Mutating an antibody Fv against a DUF1934 family protein

The starting design is an antibody Fv that sits against the beta strands of a DUF1934 family protein from Mycoplasmatota. Nothing here is measured in a lab: the structures and the effect of every mutation are computed.

Target: MKVQVDFSLMATDGTSIRFLTDGELTVEDNIRRLKFIEQTDAKLLTAIDIYTNKVKILRTGLIMMDMELNPQHETTLKMNTKEKFEMSMRCITDHLVIDDDYFEAIYQTEMDKEQGVYHQLKVTFKQDNTN

Starting Fv: VH: EVQLVESGGGLIQPGGSLRLSCAASGLNLATNDMSWVRQAPGKGLEWVSVITKYGLAFYADSVKGRFTISRDNSKNTLYLQMNSLRAEDTAVYYCARENGGFDSWGQGTLVTVSS VL: DIQMTQSPSSLSASVGDRVTITCQASQDVIKYLNWYQQKPGKAPKLLIYDATNLHTGVPSRFSGSGSGTDFTFTISSLQPEDIATYYCQQEAKLPWTFGQGTRLEIK

This is the structural model for those sequences.
Amino acid sequence: MKVQVDFSLMATDGTSIRFLTDGELTVEDNIRRLKFIEQTDAKLLTAIDIYTNKVKILRTGLIMMDMELNPQHETTLKMNTKEKFEMSMRCITDHLVIDDDYFEAIYQTEMDKEQGVYHQLKVTFKQDNTN
Amino acid sequence: EVQLVESGGGLIQPGGSLRLSCAASGLNLATNDMSWVRQAPGKGLEWVSVITKYGLAFYADSVKGRFTISRDNSKNTLYLQMNSLRAEDTAVYYCARENGGFDSWGQGTLVTVSS
Amino acid sequence: DIQMTQSPSSLSASVGDRVTITCQASQDVIKYLNWYQQKPGKAPKLLIYDATNLHTGVPSRFSGSGSGTDFTFTISSLQPEDIATYYCQQEAKLPWTFGQGTRLEIK
Repeated sequence: MKVQVDFSLMATDGTSIRFLTDGELTVEDNIRRLKFIEQTDAKLLTAIDIYTNKVKILRTGLIMMDMELNPQHETTLKMNTKEKFEMSMRCITDHLVIDDDYFEAIYQTEMDKEQGVYHQLKVTFKQDNTN
Repeated sequence: EVQLVESGGGLIQPGGSLRLSCAASGLNLATNDMSWVRQAPGKGLEWVSVITKYGLAFYADSVKGRFTISRDNSKNTLYLQMNSLRAEDTAVYYCARENGGFDSWGQGTLVTVSS
Repeated sequence: DIQMTQSPSSLSASVGDRVTITCQASQDVIKYLNWYQQKPGKAPKLLIYDATNLHTGVPSRFSGSGSGTDFTFTISSLQPEDIATYYCQQEAKLPWTFGQGTRLEIK
């Protein structure tokens, strides 16, 4: 199913990303899977699996990033570069709202003893009625 | 009936500190994104800072590290703590609600930074 | 930062005229472009949000169009109360930025 994706991320490290793009939404076993290409310089291919109470995000391209947004416990964000450099961060989800056509999350990422970076993410995906 | 009332402006010397307040009625700060926007005399509008309904704060580069936006949800009041003030911080400061654009504004409070 | 450039910087028009103001963004802001009216000594008022949507209570003589980097604000029939400075503003990417303003006068 084709959808229009409105992606918004603001982070306390100065990151600010907003774009509108076409995406694909599929549903299998009550898991909604959203795929799109990020409209940024990096052009990451993003797949988002939306469960009832958590969201899993895989981003691939110049980097590979695998993370889970889950308010019930701390998770691990894993990141690899093309040169096989691996790193991981703690991921702490402070808030997660999941609805029929969007989800919204507040989460922190922390590496070692550095102060965490706070993120506000909203992803809206609505069926495109003009096509 | 949204009303936003700024206070705390005044004359201050460079390097000084000042705290602005914005008392809100007719809206709940806990569920709204709130910004400070400033306007130097005879000049255009400049966004300064936002605090989102989730309590995350973001800043313009010109004020980052010197200004702190905060709120007290129990008093329904927005604050801007301004430290290390400079002459270029002289402006009328507005608080505004962001809701598909800045759809509600206070009347502004003047901050003058001068020797 | 995304720079917003308005044209013209000022204009004079007669009551009943069609007035057009343009706004150009230095980067793609998609549809996240707002228009404000500010009268001397007063706070700005939101007129148009997301390029084309009239804010509640705004008269229908005001309209907005465009997407991406090029946007247009139009007053279809100028009224005496429309004397003001008009600002565009992008909300696509922090820091949110305003145009330099367009001062509108009545002949």

HC and LC mark residues of the binder's heavy and light chains, numbered sequentially along each chain rather than by an antibody scheme.

The heavy chain binds through CDR-H2. HC T52 rests against target Q120 and hydrogen bonds to it. HC Y54 lies across target H95, E104 and I106, with a hydrogen bond to the glutamate. HC L56 touches target I106, Y118 and Q120, and HC F58 covers target M10, A11 and T12.

In CDR-L1, LC I30 meets target F19 and L20, while LC Y32 leans on target R18 and hydrogen bonds to both that arginine and target D6. In CDR-L3, LC K93 touches target S16, and LC L94 contacts target M10 and S16, with a backbone hydrogen bond to the serine. Each candidate is built on the best design so far, the baseline, and compared with it.

1. Given HC T52L/Y54V, the candidate is expected to fall far short of the baseline in binding the target. It has no reliable bound structure, so we can only reason from what is removed. Leucine cannot make the threonine's hydrogen bond to target Q120, and valine has neither the tyrosine's hydroxyl for target E104 nor its broad ring for target H95 and I106. With both changed together, the blame cannot be divided. The starting design stays as the baseline.

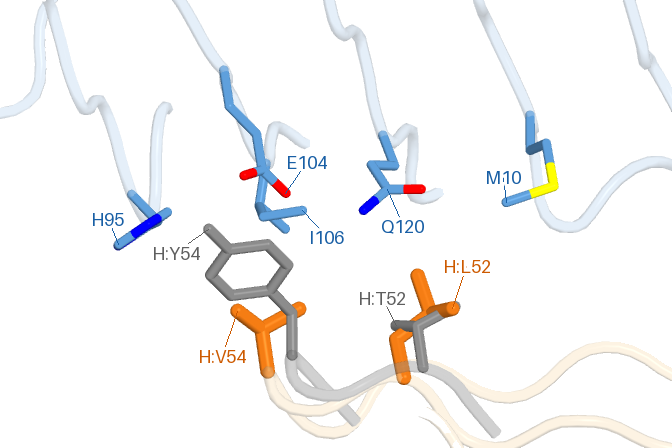
HC T52L/Y54V near target M10, H95, E104, I106 and Q120, with old side chains in gray, new ones in orange and target residues in blue. Each close-up shows one of several predicted models, with close polar atoms joined by dashes; a bond that most other predictions lack is treated as absent in the text.

2. In the HC F58T candidate, the binder's predicted hold on the target is much weaker. The phenylalanine spans target M10, A11 and T12, where a strand runs into a loop, and with threonine the Fv can no longer be placed with confidence. A small polar side chain probably cannot cover that stretch as a flat hydrophobic ring does. HC F58 stays.

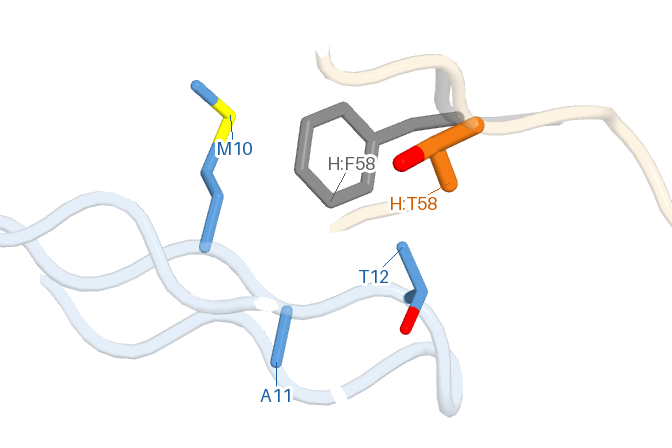
HC F58T beside target M10, A11 and T12.

3. When you put HC L56E into the binder, predicted affinity falls sharply. Leucine sits among target I106, Y118 and Q120, and the glutamate version yields no trustworthy complex. The likely problem is that a carboxylate must shed water to approach these uncharged side chains and gets little in return. The mutation is dropped.

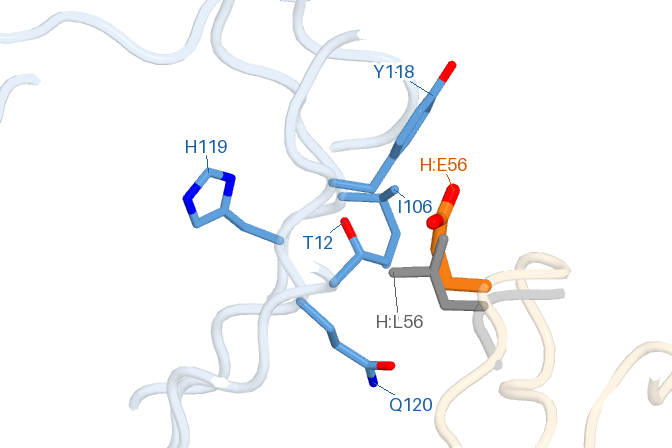
HC L56E with target T12, I106, Y118, H119 and Q120.

4. If the binder takes on HC Y54N/F58M, its engagement with the target is predicted to be badly impaired. Both CDR-H2 rings go at once, one from the patch around target E104 and the other from target M10 through T12, and the binding geometry becomes uncertain. Asparagine can still hydrogen bond and methionine is still hydrophobic, which suggests those properties alone are not enough at one or both sites. Neither mutation is kept.

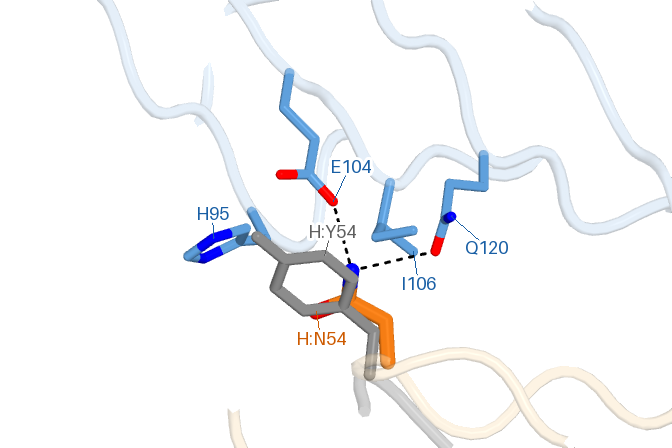
The HC Y54N mutation, shown with target H95, E104, I106 and Q120.

5. Given LC L94I, the candidate is expected to surpass the baseline in binding. Isoleucine keeps the contact with target M10 and the backbone hydrogen bond to target S16, although it no longer packs against the serine. No new contact explains the gain. One possibility is that a beta-branched residue, which favors an extended backbone, steadies the loop against the target strand. LC I94 joins the baseline.

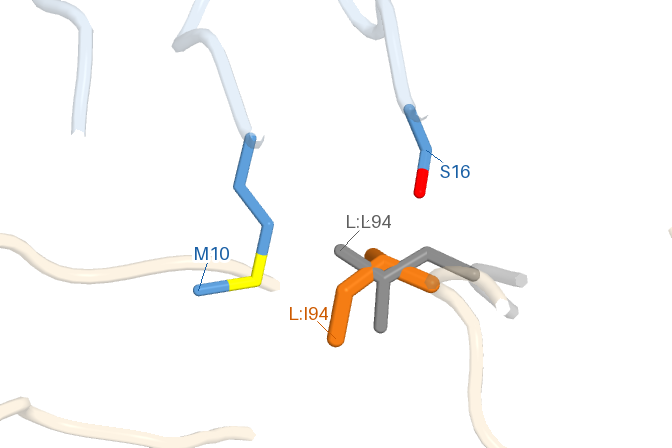
LC L94I next to target M10 and S16.

6. In the HC T52I candidate, the modelled hold on the target is stronger. Isoleucine still lies against target Q120 but gives up the hydrogen bond, and nearby HC L56 loses touch with target I106 and Q120. Those losses do not account for an improvement. Isoleucine keeps threonine's beta branch while replacing its hydroxyl with hydrocarbon, so a nonpolar fit may be worth more here than a hydrogen bond that competes with water. The mutation is carried forward.

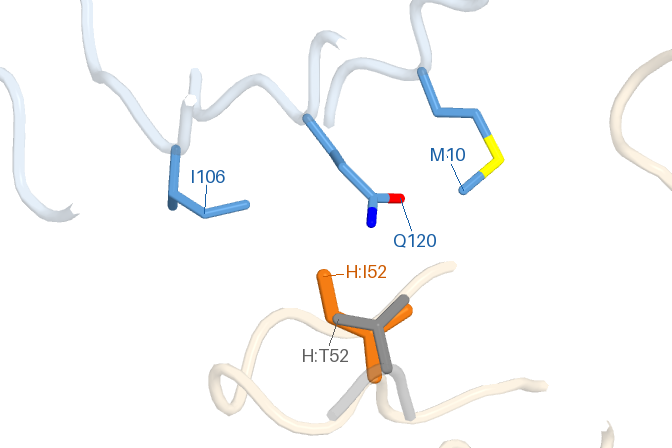
HC T52I among target M10, I106 and Q120.

7. When you put HC A57S/LC I30L into the binder, computed affinity drops steeply. HC position 57 only grazes target T12, as either alanine or serine. LC I30 touches target R18, F19 and L20 in the current baseline, and leucine keeps just the last two. That is a small visible change for so large an effect, and the contacts do not reveal which mutation is responsible. Both are discarded.

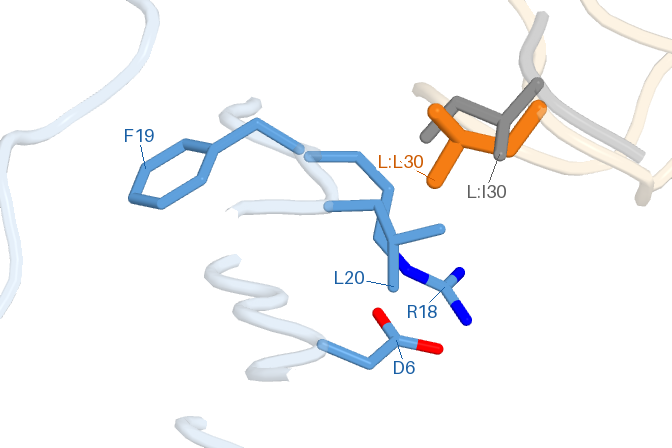
The LC I30L mutation, shown with target D6, R18, F19 and L20.

8. If the binder takes on HC L56V, its engagement is predicted to be enhanced. By now the leucine rests only on target Y118, and valine maintains that contact with a shorter side chain. The contacts leave the gain unexplained, though a compact hydrophobic residue may fit more easily beside HC I52 and has less flexibility to lose on binding. HC V56 goes into the baseline.

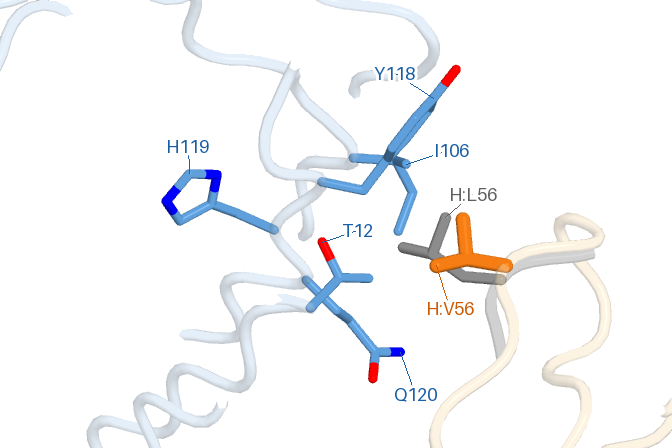
HC L56V with target T12, I106, Y118, H119 and Q120.

9. Given LC I30Y/Y32F, the candidate is expected to bind better than the baseline. LC Y30 lies on target F19 and L20 and gives up the isoleucine's contact with target R18. LC F32 loses the hydrogen bonds to target D6 and R18, but stays against the arginine and also reaches target L20. Nearby, LC K31 now touches target L20, and LC E91 gains a backbone hydrogen bond to target R18. The light chain seems to settle more snugly on this strand, though neither mutation can be credited alone. Both are kept.

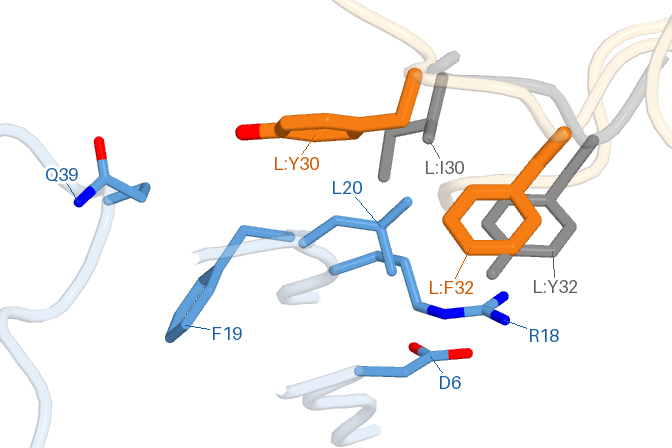
LC I30Y/Y32F alongside target D6, R18, F19, L20 and Q39.

10. In the HC Y54T candidate, the predicted grip on the target is far weaker. Threonine still touches target H95 and I106 but loses both the packing and the hydrogen bond with target E104, and LC A92 comes off target R18. Other contacts appear: HC D33 and HC K53 form salt bridges with target K122 and E104 respectively, and HC I52 reaches target I106. They evidently do not compensate, which points to the tyrosine's ring and long reach being important. The baseline keeps HC Y54.

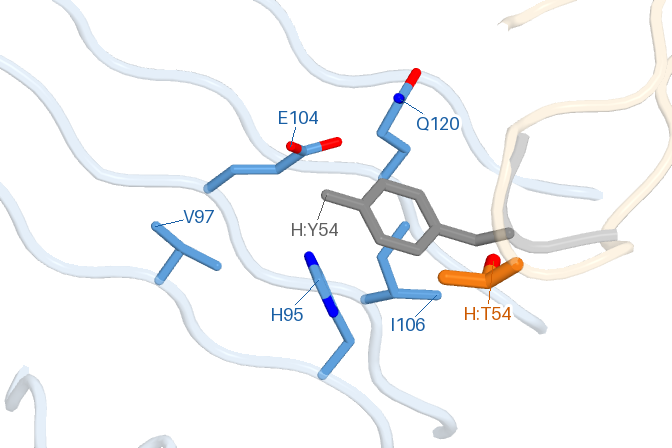
HC Y54T facing target H95, V97, E104, I106 and Q120.

11. When you put LC K93E into the binder, predicted affinity falls. Glutamate touches target S16 just as lysine does, but neighboring LC A92 loses its contact with target R18. You might expect an acid to benefit from a nearby arginine, yet no salt bridge appears. The charge reversal may instead nudge the loop out of position. LC K93 is retained.

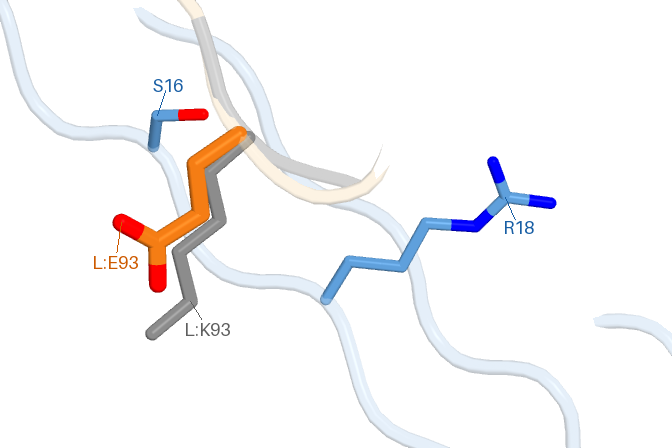
LC K93E near target S16 and R18.

12. If the binder takes on LC F32D, its engagement is expected to be severely impaired. The phenylalanine lies against target R18 and L20, whereas the aspartate candidate has no dependable bound arrangement. Aspartate could in principle pair with arginine, but this site appears to prefer a ring that can lie along the arginine side chain. Repulsion from target D6 may add to the cost. The baseline is unchanged.

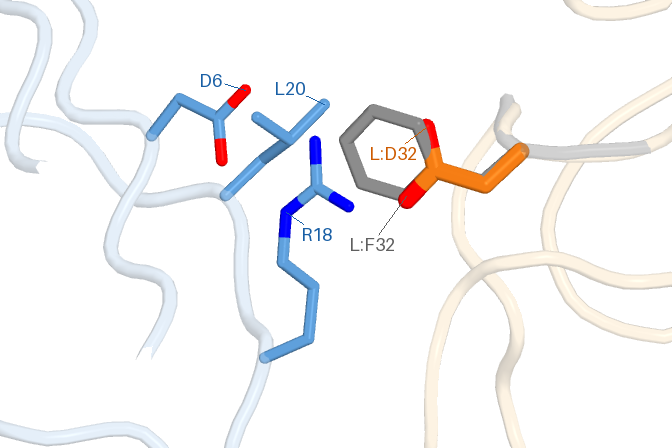
LC F32D laid onto the earlier design's pose, with target D6, R18 and L20.

13. Given LC I94Y, the candidate is expected to fall short of the baseline in binding. Tyrosine preserves the contact with target M10 and the backbone hydrogen bond to target S16, so the visible changes lie elsewhere. LC K31 leaves target L20, and LC A92 trades its packing against target R18 for a backbone hydrogen bond. The bulkier residue plausibly shifts how the light chain sits. LC I94 remains.

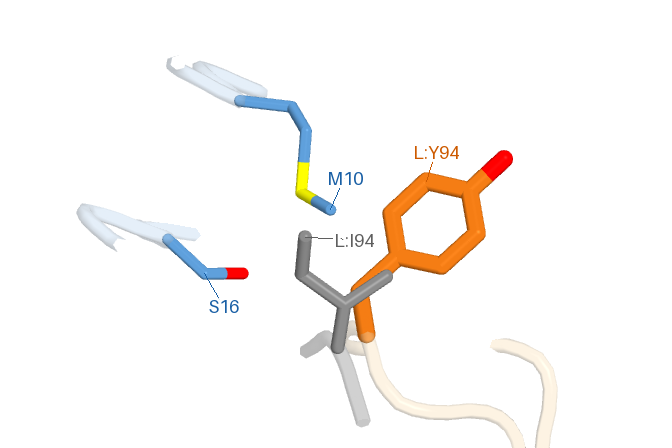
LC I94Y next to target M10 and S16.

14. In the HC I52Y candidate, the computed hold on the target is much weaker. Isoleucine fits against target Q120, and with tyrosine there is no convincing complex to inspect. A reasonable guess is that the ring is too large for the space and disturbs the rest of CDR-H2. The mutation is not kept.

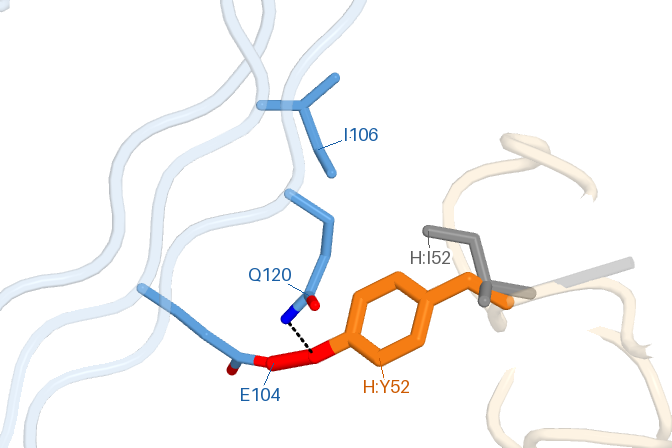
HC I52Y with target E104, I106 and Q120.

The best design overall is candidate 9, which carries HC T52I/L56V and LC I30Y/Y32F/L94I. It is predicted to bind far better than the starting Fv, and its interface is modelled with confidence.

Final Fv: VH: EVQLVESGGGLIQPGGSLRLSCAASGLNLATNDMSWVRQAPGKGLEWVSVIIKYGVAFYADSVKGRFTISRDNSKNTLYLQMNSLRAEDTAVYYCARENGGFDSWGQGTLVTVSS VL: DIQMTQSPSSLSASVGDRVTITCQASQDVYKFLNWYQQKPGKAPKLLIYDATNLHTGVPSRFSGSGSGTDFTFTISSLQPEDIATYYCQQEAKIPWTFGQGTRLEIK

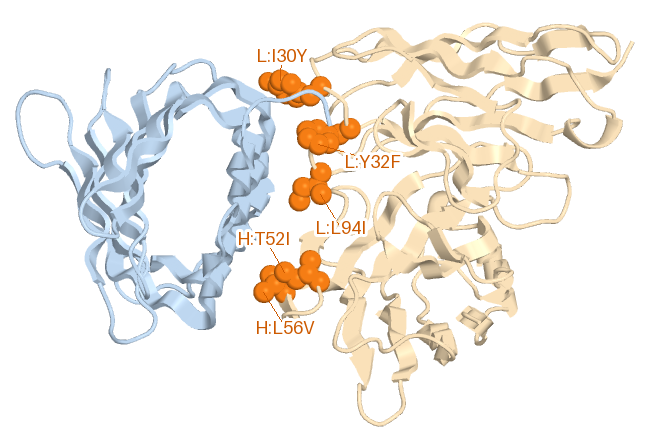
The whole final complex, with the target in pale blue, the binder in pale orange and the side chains that differ from the start as orange spheres.

For this target, the predictions favor aromatic rings laid over the strands, with compact, beta-branched hydrophobic residues beside them. The rings to preserve are HC Y54 on target H95, E104 and I106, HC F58 on target M10 through T12, and LC F32 on target R18 and L20. Tyrosine at LC 30, over target F19 and L20, is favored together with LC F32, although their separate contributions are unknown. The compact residues are isoleucine at HC 52 against target Q120, valine at HC 56 against target Y118, and isoleucine at LC 94, which shares target M10 with LC W96. Backbone hydrogen bonds from LC E91 and I94 to target R18 and S16 support the light chain, and lysine is preferred to glutamate at LC 93.

The predictions argue against shrinking the rings at HC 54, HC 58 or LC 32, putting a bulky tyrosine at HC 52 or LC 94, and introducing an acid at HC 56, LC 32 or LC 93. They also favor judging polar contacts individually: the side-chain hydrogen bonds at HC 52 and LC 32 can be given up, while the HC tyrosine that reaches target E104 is best left in place.